# Mutations in a minibinder against a protein-glutamate O-methyltransferase

The target is a protein-glutamate O-methyltransferase from Gammaproteobacteria.

Target sequence: MAWSLRTLPTLSQDQFVQWGKLLEERTGIQLVFQQKAWLESQIYSRLRDLGYDDYDSYYHFVAQDSIDSKLEWARLIDRIAVKETSFFRHRESIEYVRSYLQQKINNQSLQGSFDVWSLGCATGEEPYSLAMVVNDCFELAAISPYYGITAMDISSSALAAGRKGRYSKRRTEQVKPDEAKRYLQVCTDGSYEVVSKLRDRVCFTQSNIIHARQLPQVSVDVIFCQNLLVYFRRWLRRDVLNALVERLKPGGLLVVGLGEVMDWEHPEMQRTDDDQVQAYVRVER

Starting binder sequence: MNEILEEILEDLKHILKFFKKSRNKGLLKGWLEFEIKEAKKYQTPDTKEIIEEIIEEVKEELEEV

All structures and changes in binding described here are computational predictions rather than experimental observations.

## L27Q

With L27Q, in the binder's second helix, predicted binding is essentially unchanged. Glutamine replaces a hydrophobic side chain with a polar amide. Neither the starting design nor the mutant can be placed reliably on the target, so there are no contacts to compare. The starting sequence remains the template, the best design so far and the one on which the next mutation is made.

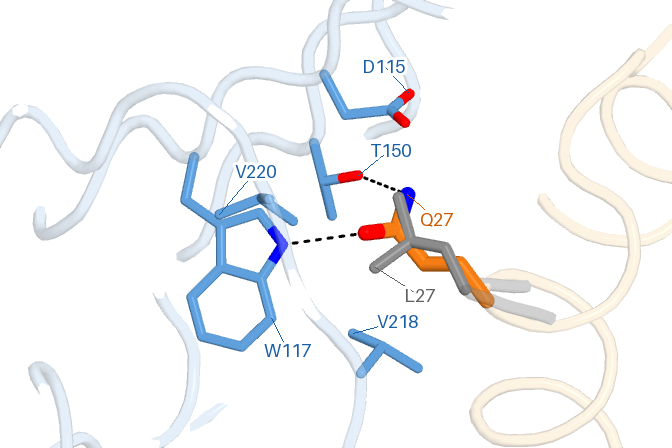
L27Q, with the old side chain in gray, the new one in orange, and target residues Asp115, Trp117, Thr150, Val218 and Val220 in blue. In every panel, a dashed line is a polar contact in that particular model; the discussion ignores those that don't recur across predictions.

## N24L

The N24L design is inferior to the template by the score. Binder Asn24 lies in the loop between the first two helices, where an amide can hydrogen-bond to nearby backbone or water and leucine cannot. That loss may matter, but the binder's placement is uncertain with either residue, and no contact supports the idea. Asn24 is retained.

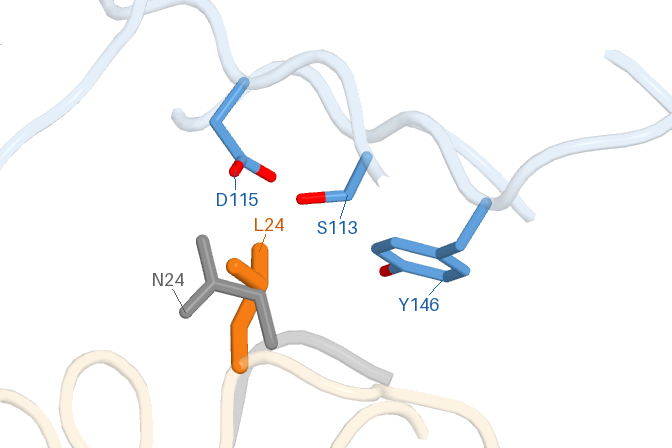
N24L, shown with target Ser113, Asp115 and Tyr146.

## N24T

N24T, at the same loop position, is predicted to be harmful. Threonine is polar, but it branches close to the backbone and favors different conformations from asparagine. Since leucine also loses ground, the loop may depend on asparagine's particular geometry and not on polarity alone. With no dependable model of the complex, this remains an inference, and the template is kept.

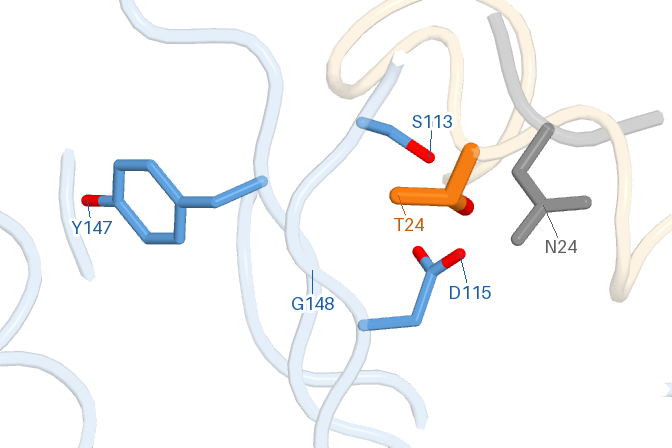
N24T, shown with target Ser113, Asp115, Tyr147 and Gly148.

## I4V

Near the start of the binder's first helix, I4V is predicted to be harmless, though no help. Valine is one carbon smaller than isoleucine and keeps its branched, hydrophobic character. The binding mode is unresolved before and after this conservative change, which is not carried forward.

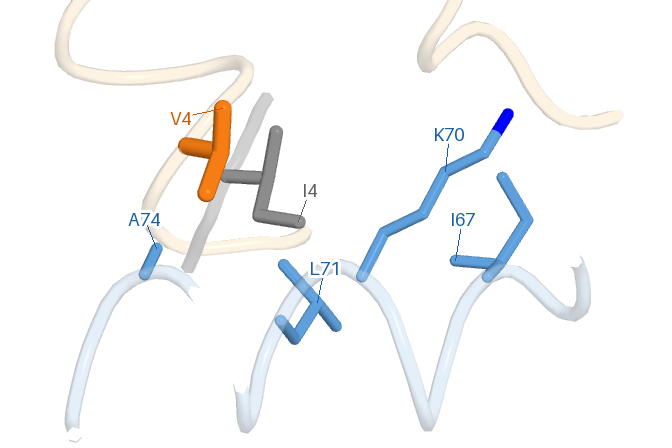
I4V alongside target Ile67, Lys70, Leu71 and Ala74.

## D11Y

D11Y leaves predicted binding about where it was. The mutation removes a negative charge from the binder's first helix and adds a large aromatic ring. Such a ring can bury considerable surface, but it brings no well-defined interface here, and the template keeps Asp11.

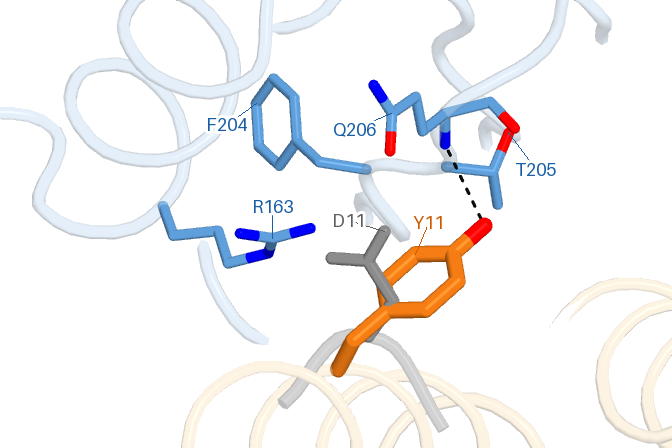
D11Y alongside target Arg163, Phe204, Thr205 and Gln206.

## T44S

The T44S design is level with the template by the score. Binder Thr44 sits in the loop after the second helix, and serine preserves its hydroxyl while dropping a methyl group. No target contacts can be assigned to either residue, and the mutation is set aside.

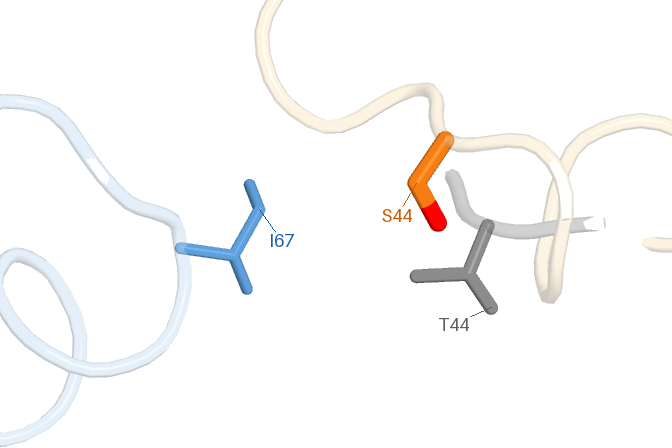
T44S, with target Ile67.

## R23D

R23D is computed to be roughly neutral. It reverses a charge in the loop joining the binder's first two helices and shortens the side chain considerably. The binder's position on the target stays uncertain with either charge, so the result says little about local electrostatics. Arg23 stays.

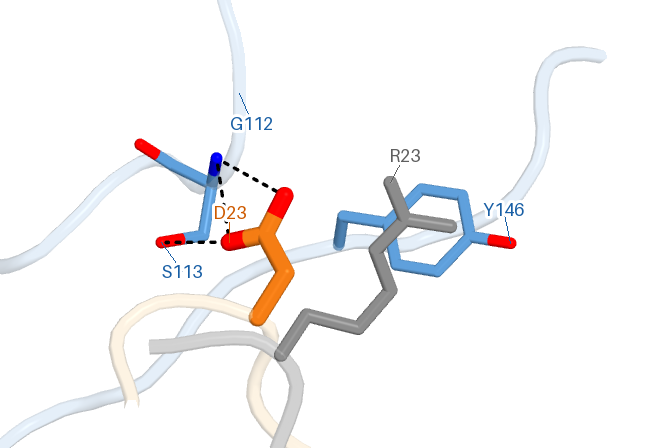
R23D, shown with target Gly112, Ser113 and Tyr146.

## Y42W

For Y42W, at the end of the binder's second helix, predicted binding is practically unchanged. Tryptophan offers a broader aromatic face than tyrosine, but the added surface does not settle the binder into a definite orientation. The template retains Tyr42.

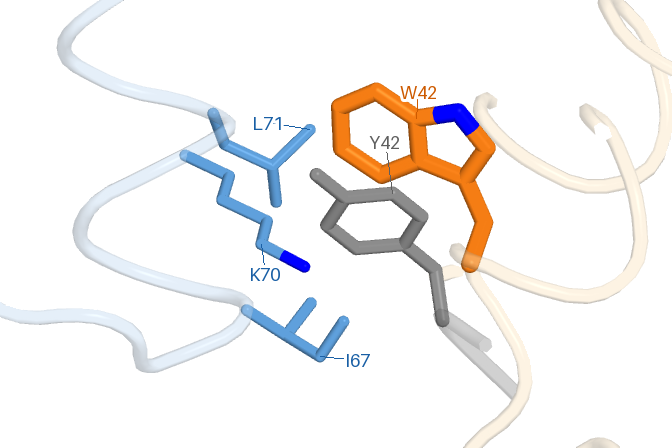
Y42W alongside target Ile67, Lys70 and Leu71.

## F18Y

F18Y is predicted to be neither helpful nor harmful. This position in the binder's first helix keeps its ring and gains a hydroxyl. Both versions lack a trustworthy bound structure, so no partner for that hydroxyl can be identified, and Phe18 is kept.

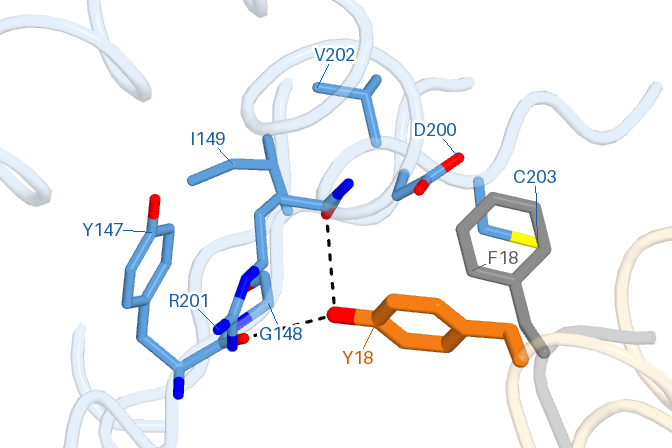
F18Y, with target Tyr147, Gly148, Ile149, Asp200, Arg201, Val202 and Cys203.

## H14D

By the score, H14D is comparable to the template. A short, negatively charged carboxylate replaces an imidazole ring in the binder's first helix. The chemical change is substantial, but there is no established interface against which to interpret it. The mutation is not adopted.

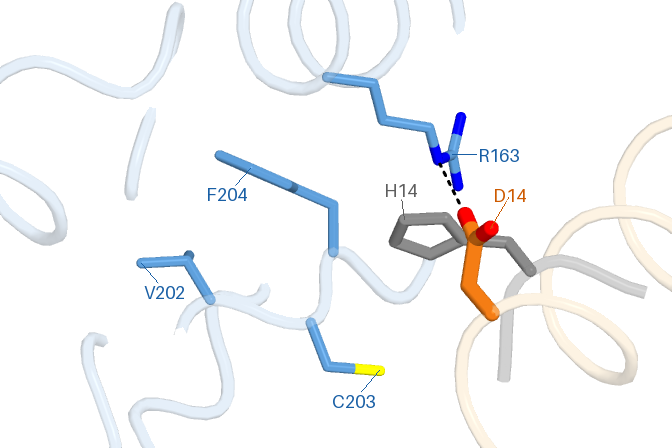
H14D, shown with target Arg163, Val202, Cys203 and Phe204.

## I15S

Predicted binding is reduced by I15S. Serine removes most of a hydrophobic side chain from the binder's first helix and is a poorer helix former. The cost could lie in the binder's own fold or in the surface it offers the target, and the uncertain placement of both designs leaves this open. Ile15 remains in the template.

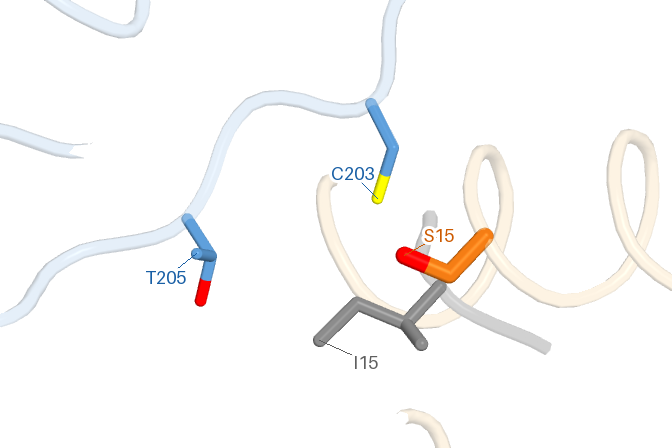
I15S alongside target Cys203 and Thr205.

## N2V

N2V makes no appreciable difference to predicted binding. It exchanges an amide for a small hydrophobic group in the short segment ahead of the binder's first helix. Chain ends often tolerate substitution, although no reliable contacts are available to explain this case. Asn2 is kept.

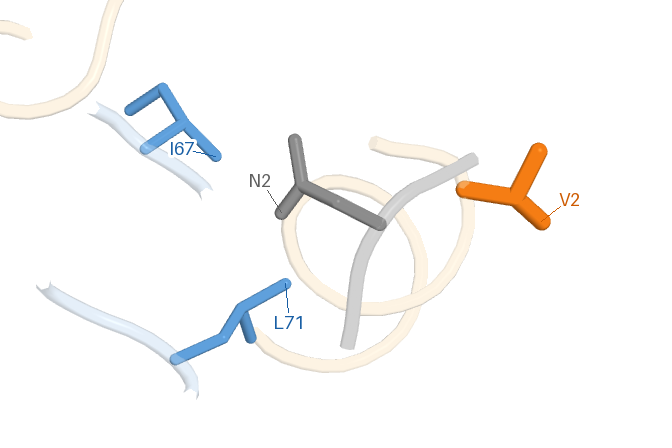
N2V, with target Ile67 and Leu71.

## G30W

G30W is computed to be unfavorable. In the binder's second helix, the smallest residue gives way to the largest. The indole may crowd its surroundings, but neither design has a well-determined position on the target, so no specific clash can be named. The template keeps Gly30.

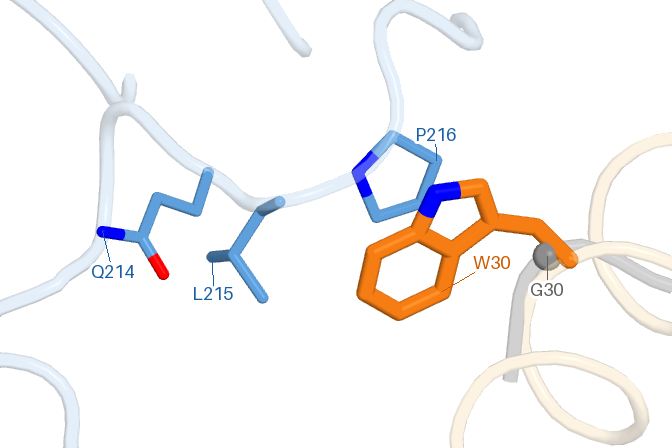
G30W, shown with target Gln214, Leu215 and Pro216.

## I4K

The I4K design is inferior by the score. Lysine puts a flexible, positively charged side chain near the start of the binder's first helix. Because valine is tolerated at this position, hydrophobic character may matter more than exact size. The complex is again too uncertain to confirm this through contacts, and Ile4 is retained.

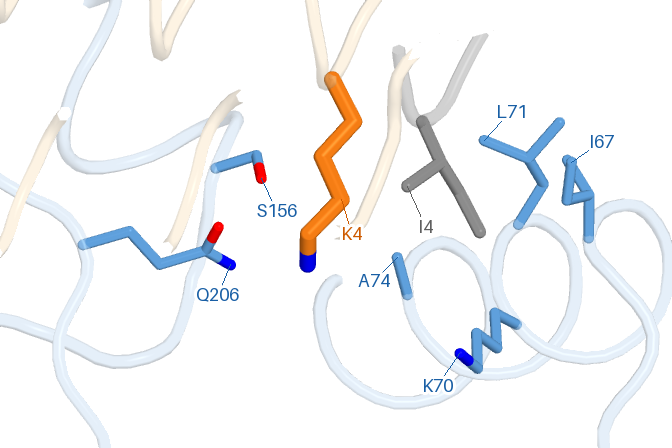
I4K alongside target Ile67, Lys70, Leu71, Ala74, Ser156 and Gln206.

## L28Y

With L28Y, in the binder's second helix, predicted binding is greatly improved. The Leu28 template has no reliable binding mode, whereas the mutant adopts a defined one, with Tyr28 resting against Cys203 on a strand of the target. Tyrosine reaches farther than leucine, and its flat ring suits a polarizable, sulfur-containing side chain.

This contact may anchor the helix and allow other binder residues to engage, which would help explain so large an effect from one substitution. No hydrogen bond is assigned to Tyr28, so the role of its hydroxyl is unclear. The L28Y design becomes the template.

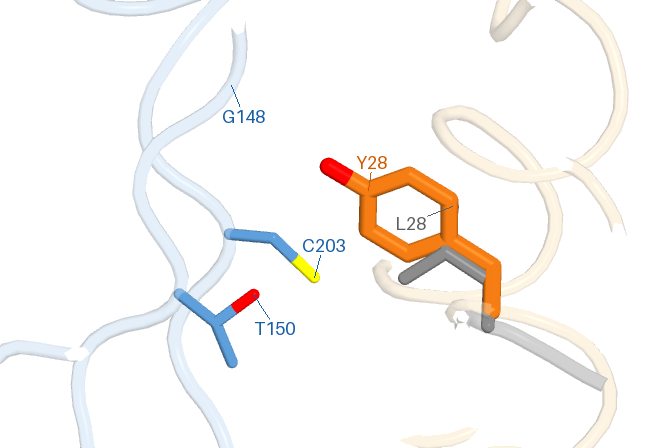
L28Y, shown with target Gly148, Thr150 and Cys203.

## E35N

E35N, made on the L28Y template, is predicted to be helpful. Binder Glu35, two turns along the helix from Tyr28, only grazes target Gln206. Asn35 instead forms a hydrogen bond to the neighboring Thr205. Its shorter, neutral amide can both donate and accept hydrogen bonds, and it may fit against this strand more easily than a long, charged side chain.

Elsewhere, binder Ile15 loses its contact with Thr205, a cost that the new interaction appears to outweigh. The mutation is carried forward.

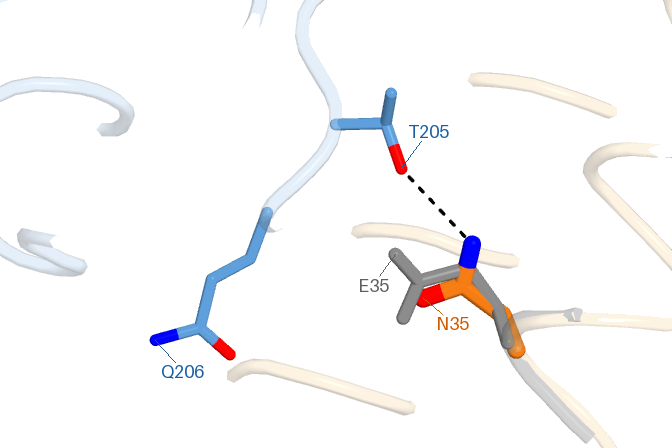
E35N, with target Thr205 and Gln206.

## The L28Y/E35N design

The best design overall is L28Y/E35N. It is far superior to the starting design by the score, and its interface is predicted with confidence.

Final binder sequence: MNEILEEILEDLKHILKFFKKSRNKGLYKGWLEFNIKEAKKYQTPDTKEIIEEIIEEVKEELEEV

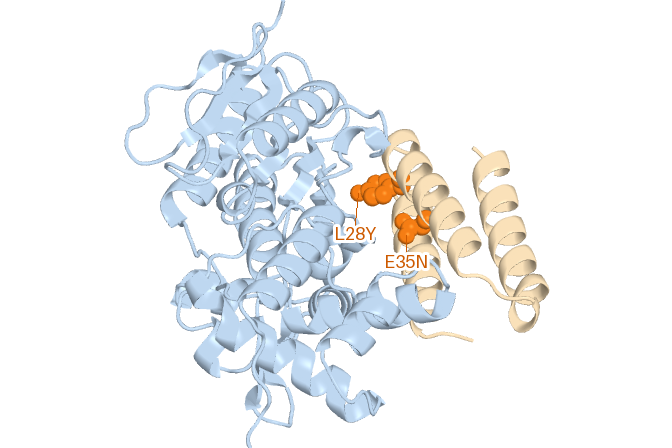
The whole final complex, with the target in pale blue, the binder in pale orange, and the side chains changed by L28Y/E35N as orange spheres.

## What the predictions favor for this target

The modelled interface centers on the target strand from Val202 to Gln206. The predictions favor tyrosine over leucine at binder position 28, against Cys203, and a short neutral amide over glutamate at position 35, bonded to Thr205. The binder's first helix covers the same strand with rings and hydrophobic side chains. Ile15 meets Cys203, Phe18 lies along target residues 200 to 203, and His14 contacts Arg163, Cys203 and Phe204, with a hydrogen bond to the Phe204 backbone.

Next to this, binder Trp31 spans target Trp117, Thr150, Met152, Thr205, Ser207, Leu215 and Pro216. This suggests a site for a large aromatic residue, although position 31 is not varied here. On either side, binder Leu27 meets target Asp115 and Val218, and binder Phe34 meets target Ser207.

Toward the edges, acidic binder residues complement target arginines: Glu3 forms a salt bridge with Arg75, and Glu7 and Asp11 do so with Arg163. Binder Ile4 gives target Leu71 and Ala74 a hydrophobic partner, while binder Asn24 hydrogen-bonds to target Asp115.

The roughly neutral mutations all come from a template without a defined binding mode, so they may not be tolerated in the final interface. Subject to the same caveat, the predictions favor keeping a hydrophobic residue at position 4, isoleucine at 15, asparagine at 24 and glycine at 30, and avoiding lysine at 4, serine at 15, leucine or threonine at 24, and tryptophan at 30.